A minibinder against an Elizabethkingia NAD(P)H-dependent oxidoreductase

The starting design is a 63-residue minibinder that pairs its first strand with a strand of the target, an NAD(P)H-dependent oxidoreductase from Elizabethkingia, and lays its first helix along the target's C-terminal helix. All structures and binding effects described here are computed, not measured.

Target sequence: MLRHKNIVFQFPFYWYTMPAILKHWFDLVLEYGFAYGSTGDKLRGKNFIPSFTVGSAENEYKTLGEHHFRIPEFCKNLERTAYYTQMNYIEPFYFHGTSLNAGYTEDEVKNKAKDQAGKLAELLKTLE

Starting design: LKVIILASFGNGKFDRVVPPESLEQALKKLEKFIYINYKAENGIEVEDIDDDDDIEEVFEELQ

Here is the predicted structure of the unmutated complex.
Amino acid sequence: MLRHKNIVFQFPFYWYTMPAILKHWFDLVLEYGFAYGSTGDKLRGKNFIPSFTVGSAENEYKTLGEHHFRIPEFCKNLERTAYYTQMNYIEPFYFHGTSLNAGYTEDEVKNKAKDQAGKLAELLKTLE
Amino acid sequence: LKVIILASFGNGKFDRVVPPESLEQALKKLEKFIYINYKAENGIEVEDIDDDDDIEEVFEELQ
């Protein structure tokens, strides 16, 4: 990781956050003297790039939708973590509709995945 | 290329970390992880599972 300037975190958005195994990575890697604290500048200047998928449709993540809040409001912990570890928080990449209940076809989801990968490619090219 | 992708699946059985050799390869693996997780999440059988992932190598790189 020290050799990589850009860190992309790819995950499905479960229970308003990342899956437990990715959280376990954060708990192991973001340690005193490495990621924070008096000598904890080893992540400084790296790009923190969340990339995730959301099962339900976008309109369910609004005041009148099932989840009540917009996706960025659930990302506050990610942004604060990036800030505390001196990384550059990048606006998250995400798309809705990976649950069959959202009503998208498999081909539509494949196209959304391609679109997200394409957007990430464009960002990463500009960060070099 | 100065990119690493840390991919996680919702079921905990398939955690993928992709130390890419090129940007194109990294993004194809990301697209594949999204698709595999979508299939598993919805109970759709995945016919072609890529088994070249190495979670242990990722932990070593990050320590």
């Amino acid at each position: 990781m020290l050799r990589h300037k850009n860190i992309v975190f790819q995950f499905p958005f479960y229970w308003y956050t990342m899956p437990a195994i990715l959280k376990h990575w954060f708990d192991l890697v973001l340690e005193y003297g490495f990621a924070y604290g008096s000598t904890g500048d080893k992540l400084r200047g790296k790009n923190f790039i969340p990339s995730f998928t959301v099962g339900s449709a976008e309109n369910e993540y609004k005041t009148l939708g099932e989840h009540h809040f917009r996706i960025p409001e659930f990302c506050k912990n990610l942004e604060r973590t990036a800030y505390y570890t001196q990384m550059n928080y990048i606006e998250p990449f995400y798309f809705h509709g990976t649950s069959l209940n959202a009503g998208y076809t498999e081909d539509e989801v494949k196209n959304k995945a391609k679109d997200q990968a394409g957007k990430l490619a464009e960002l990463l090219k500009t960060l070099e | 290329l100065k990119v690493i992708i840390l991919a996680s699946f919702g079921n905990g059985k398939f955690d993928r970390v992709v130390p890419p050799e090129s940007l194109e390869q990294a993004l194809k693996k990301l697209e594949k992880f999204i698709y595999i997780n979508y299939k598993a999440e919805n109970g759709i059988e995945v016919e072609d599972i890529d088994d070249d992932d190495d979670i242990e190598e990722v932990f070593e790189e990050l320590q």

Binder Lys2, Ile4, Leu6 and Ser8 make backbone hydrogen bonds along target Lys5 to Gln10. On the binder's helix, Leu23, Leu27, Leu30, Ile34 and Tyr38 form a mostly nonpolar ridge running from target Leu124 to Leu100.

The first candidate combines L6F and Y38K. Binder Leu6 rests against target Ile7, Phe9 and Trp25, and binder Tyr38 against target Thr98, Leu100, Glu106 and Val109. It ranks worse and cannot be placed reliably. Crowding at position 6 or loss of the ring at 38 could be responsible.

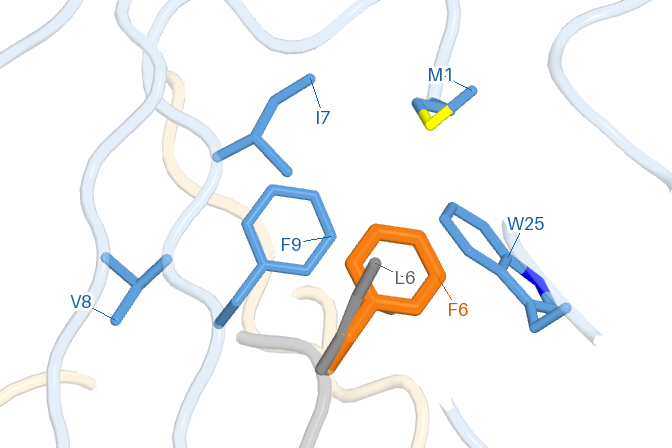
L6F, with the old side chain gray, the new one orange, and target residues including Ile7, Phe9 and Trp25 blue. In every panel, a dashed line is a polar contact in that particular model; some don't hold up in repeat predictions, and the text doesn't count them.

Next come L1I and I4T, where binder Leu1 grazes target Glu128 and binder Ile4 contacts target His4 and Ile7. The pair is predicted to be neutral. Residue 1 loses its slight contact, while the threonine meets target Met1 and hydrogen-bonds to His4, perhaps offsetting lost packing.

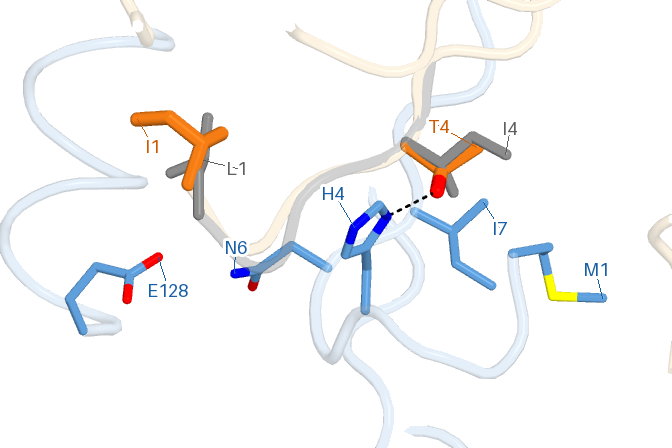
I4T and L1I near target Met1, His4, Ile7 and Glu128.

K2H and L62Y replace a lysine lying against target Lys5 and a leucine touching target Trp25. The ranking hardly moves. The histidine adds contacts with target His4 and the Arg3 backbone, to no evident benefit, and the tyrosine stays on Trp25.

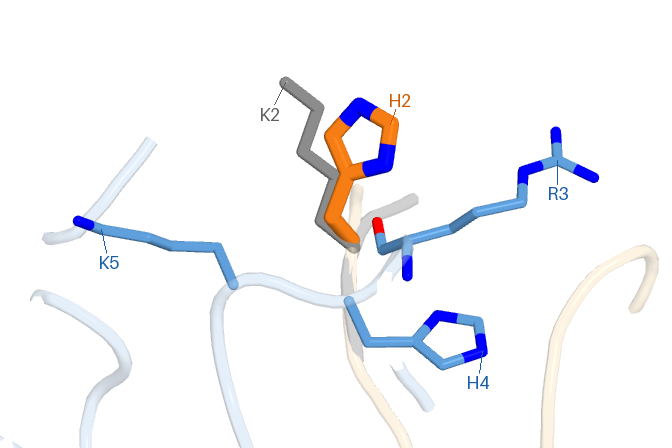
K2H beside target Arg3, His4 and Lys5.

Y38N alone changes the residue covering target Thr98, Leu100, Glu106 and Val109. It is predicted to be deleterious, and no dependable binding mode emerges. A short polar side chain probably cannot cover this patch as a ring does.

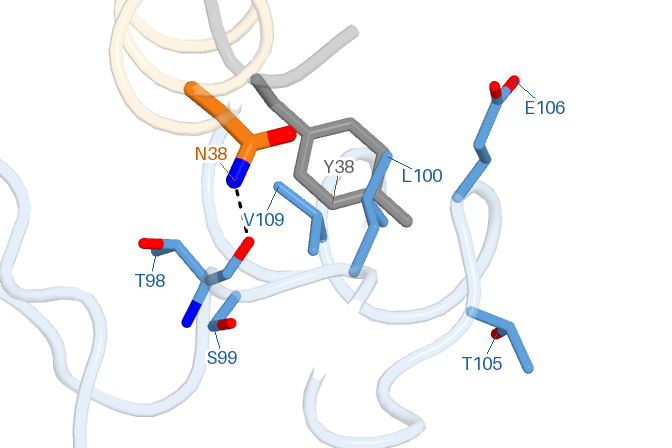
Y38N with target Thr98, Leu100, Glu106 and Val109.

L23V and N37S shorten a leucine on target Leu124 and Lys125 and an asparagine on target Pro12. This candidate ranks about level with the start, still the current lead. The valine shifts to target Ala121 and the serine only skims Pro12, so neither original contact seems essential here.

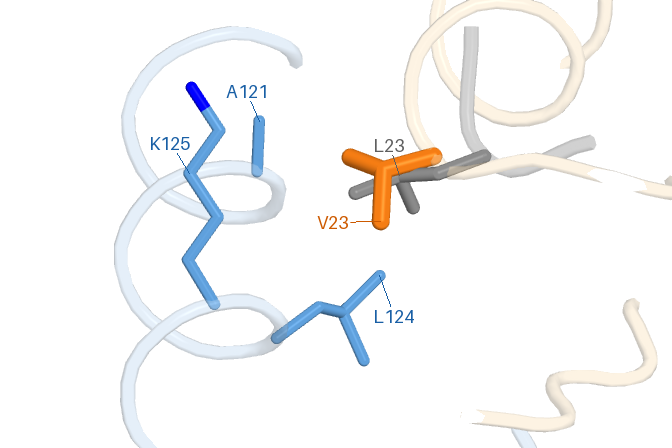
L23V near target Ala121, Leu124 and Lys125.

A7S and F9I alter marginal contacts, the alanine's with target Gln10 and the phenylalanine's with target Pro12 and Pro19. The predicted effect is neutral. The serine settles against Gln10 and the isoleucine finds no lasting partner; presumably little was at stake.

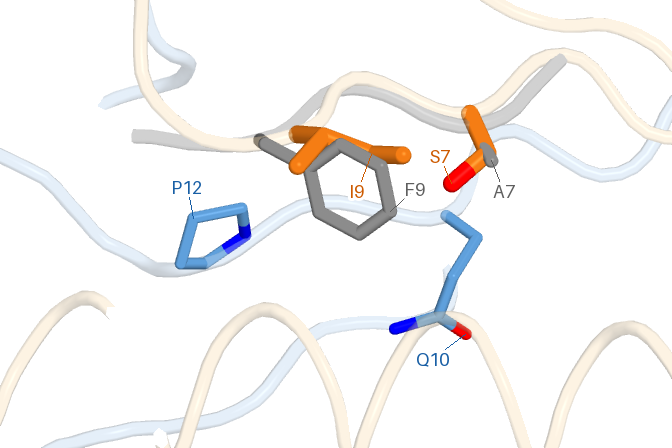
A7S and F9I beside target Gln10 and Pro12.

L6I reshapes the residue on target Ile7, Phe9 and Trp25, while Y35I replaces a tyrosine that hydrogen-bonds to target Glu106 and touches Lys110. The candidate ranks better and becomes the current lead. Binder Ile6 keeps the same partners, whereas binder Ile35 now lies on target Val109, Lys110 and Ala113. Compact nonpolar packing may suit that helix face better than the hydrogen bond did.

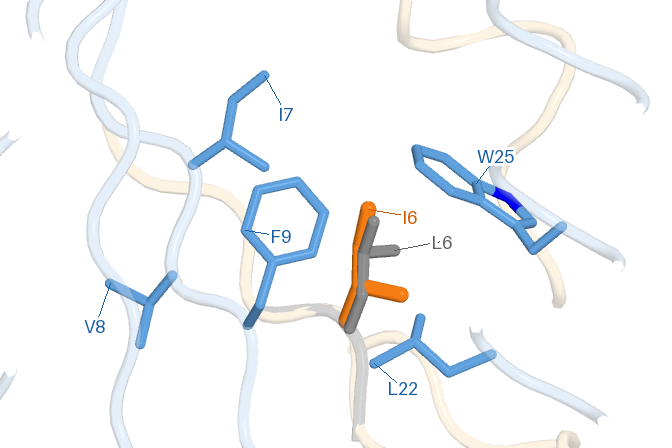
L6I among target Ile7, Phe9 and Trp25.

K2M and L62V change a lysine held through its backbone to target Asn6 and the leucine on target Trp25. Together they are predicted to be neutral. The methionine preserves strand pairing and touches target His4, and the valine moves to target Val29 and Phe34, apparently an even trade.

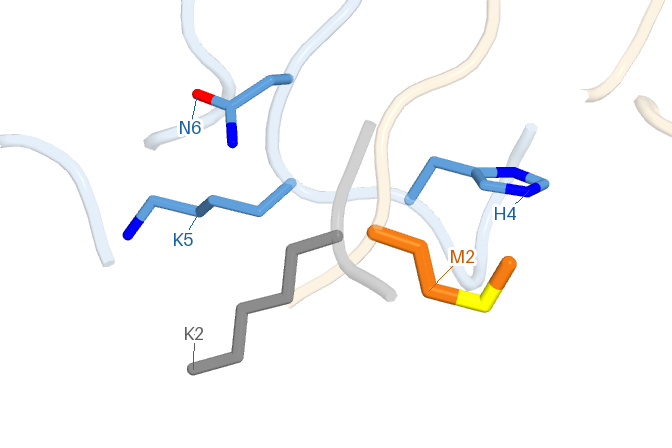
K2M beside target His4, Lys5 and Asn6.

S8W enlarges a serine next to target Leu22, and I34N replaces an isoleucine seated among target Gln10, Thr53, Phe95 and Ala113. The result ranks worse. The tryptophan reaches target Ile21 and Trp25, and the asparagine hydrogen-bonds to target Gln10, Gln116 and the Ala113 backbone. Those bonds may not repay the cost of burying an amide, though the tryptophan's bulk could also be at fault.

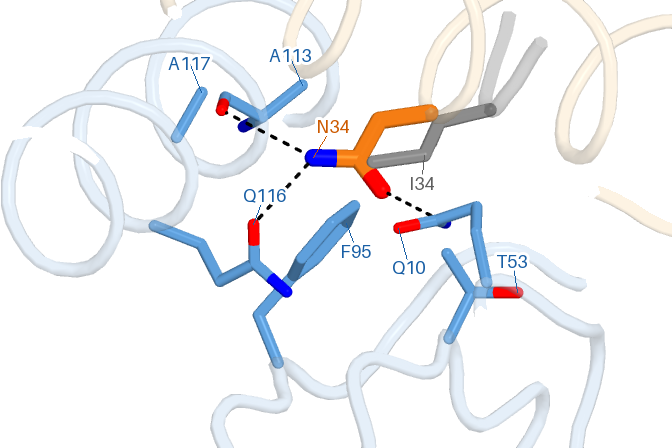
I34N among target Gln10, Phe95, Ala113 and Gln116.

I6L restores leucine against target Ile7, Phe9 and Trp25, and Q63N shortens a glutamine touching target Phe34. The ranking is essentially unchanged, so the current lead keeps Ile6. The leucine makes the same contacts and the asparagine loses Phe34. This suggests that Y35I supplied most of the earlier gain.

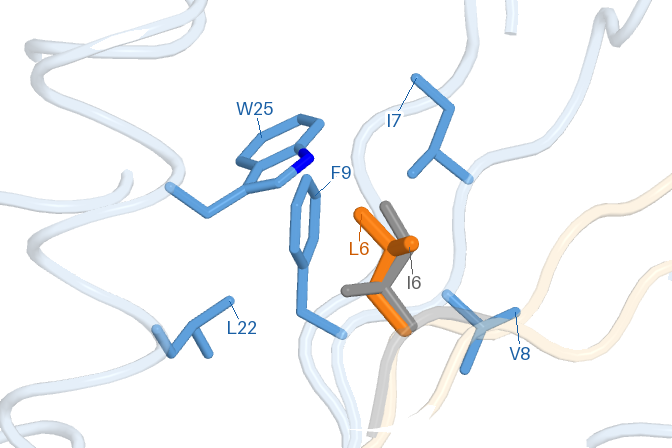
I6L with target Ile7, Phe9 and Trp25.

L23F and L27A act on adjacent helical turns, where the first leucine touches target Leu124 and Lys125 and the second target Ala121. They are predicted to be beneficial, and both are carried forward. Binder Phe23 extends its reach to target Glu128, while binder Ala27 meets target Ala117. The smaller neighbour may let the ring settle, but neither swap is tested alone.

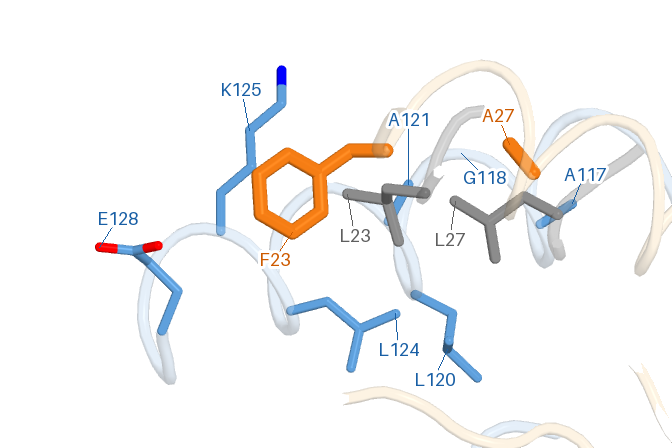
L23F and L27A along target Ala117, Ala121, Leu124, Lys125 and Glu128.

S8D changes the serine by target Leu22, and Y38F removes the hydroxyl from the ring on target Thr98, Glu106 and Val109. This candidate ranks better and takes over as the current lead. Binder Asp8 hydrogen-bonds to the backbone of target Ile21 and Leu22, near the start of a helix, where free amide groups generally welcome a carboxylate. Binder Phe38 keeps its partners and regains target Leu100. Either swap could account for the gain.

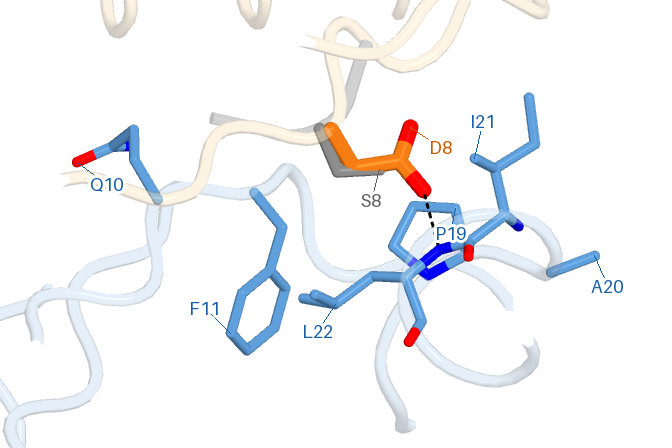
S8D beside target Pro19, Ala20, Ile21 and Leu22.

I6L is now paired with F23I, changing the isoleucine on target Ile7, Phe9 and Trp25 and the ring on target Leu124, Lys125 and Glu128. The pair ranks far worse. Both positions retain their partners, so their contacts explain little, although binder Asp8 loses its hold on target Leu22. Since I6L was tolerated before, suspicion falls on F23I. Valine was acceptable there alongside binder Leu27, so the ring may matter chiefly once that neighbour is alanine.

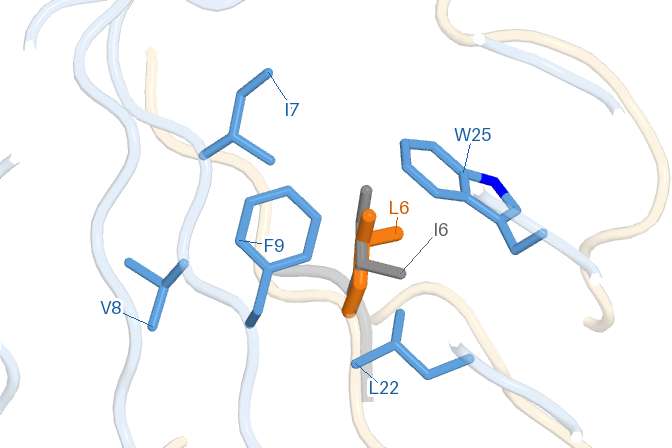
I6L near target Ile7, Phe9, Leu22 and Trp25.

N37T and E41G replace an asparagine hydrogen-bonded to target Gln10 and the Phe11 backbone, and a glutamate bonded to target Thr53 and Thr98. The prediction is strongly deleterious, with no trustworthy placement of the binder. Losing these polar links is a plausible cause, and glycine may also loosen the helix.

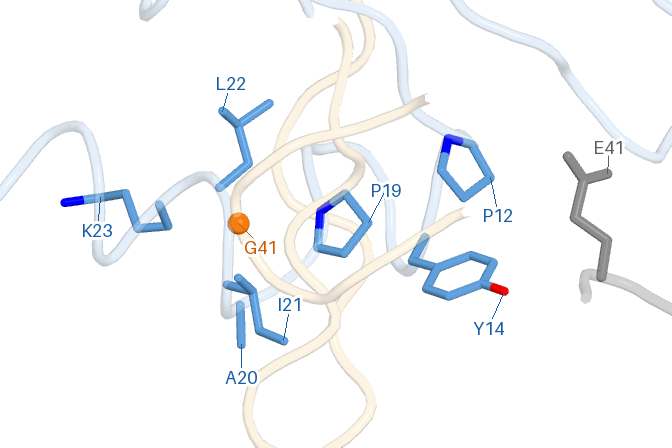
E41G, laid onto the earlier design's pose, with target Pro12, Tyr14 and Pro19.

I35S changes the isoleucine on target Lys110 and Ala113, while E41Q removes the charge from the glutamate bonded to target Thr53 and Thr98. This one ranks worse. The glutamine keeps those bonds but the serine loses steady contact, pointing to lost nonpolar packing at 35, though the charge may count too.

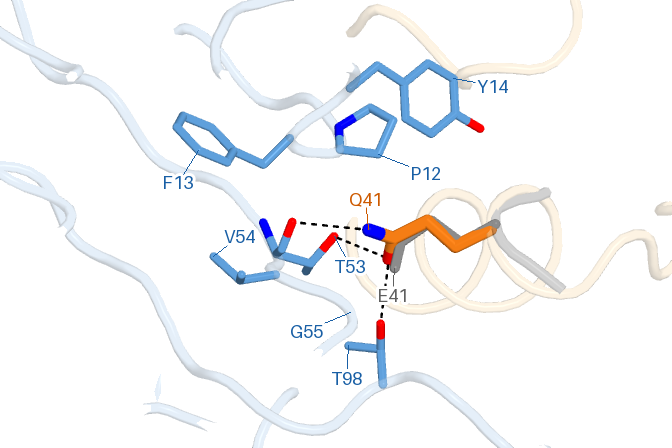
E41Q among target Pro12, Tyr14, Thr53 and Thr98.

A7G and D8L replace an alanine brushing target Gln10 and the aspartate bonded to target Ile21 and Leu22. The candidate ranks far worse. The leucine touches target Phe11, Pro19 and Ile21, but its side chain cannot accept hydrogen bonds, and binder Asn37 loses its bond to target Gln10. The missing carboxylate probably matters, and glycine may weaken the strand as well.

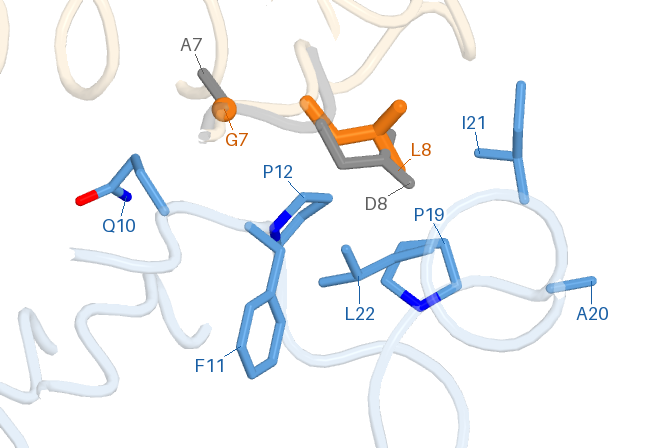
D8L and A7G near target Gln10, Phe11, Pro19, Ile21 and Leu22.

P19I swaps a binder loop proline that has no consistent contact with the target. It is predicted to be beneficial and is kept. The isoleucine reaches target His4, so added packing is a likely reason, perhaps helped by a less constrained loop.

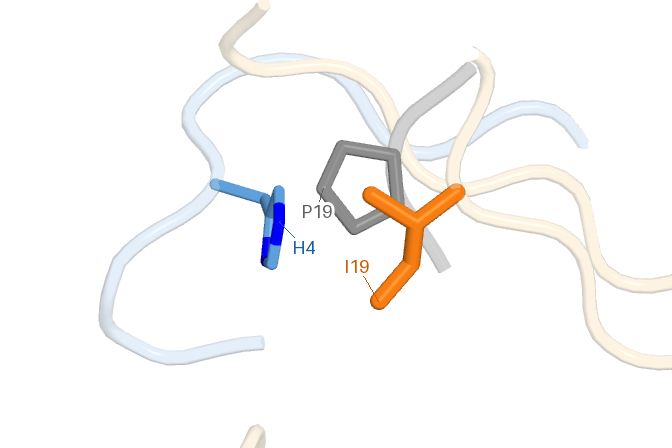
P19I beside target His4.

The best design overall carries L6I, S8D, P19I, L23F, L27A, Y35I and Y38F. It ranks far better than the start, and its interface is predicted with confidence.

Final design: LKVIIIADFGNGKFDRVVIPESFEQAAKKLEKFIIINFKAENGIEVEDIDDDDDIEEVFEELQ

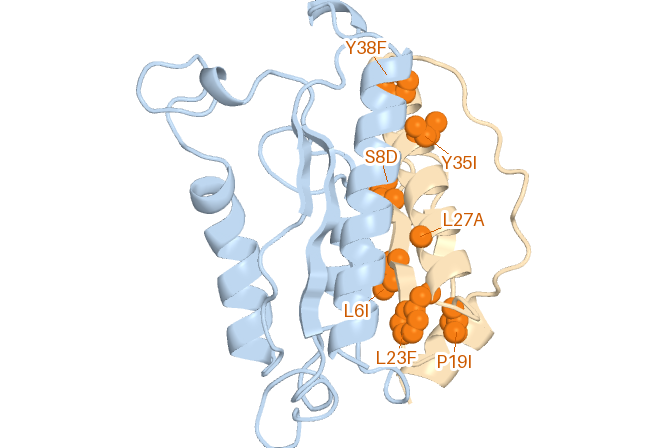
The whole final complex, with the target pale blue, the binder pale orange and side chains that differ from the start as orange spheres.

For this target, the predictions favor a binder strand paired with target Lys5 to Gln10, with an aliphatic side chain at binder position 6 against target Trp25 and aspartate at 8 facing the backbone of target Ile21 and Leu22. Isoleucine at binder position 19 adds a contact with target His4. Along the binder's helix, they favor phenylalanine at 23 together with alanine at 27, nonpolar side chains at 30, 34 and 35, an aromatic ring at 38, and hydrogen-bonding groups at 37 and 41. The binder's ends tolerate the swaps tried.

The predictions argue most directly against losing the ring at 38. On the less certain evidence of paired swaps, they also disfavor small polar residues at 34 or 35, bulky nonpolar ones at 8, isoleucine at 23 beside alanine at 27, and glycine in the interface strand or helix.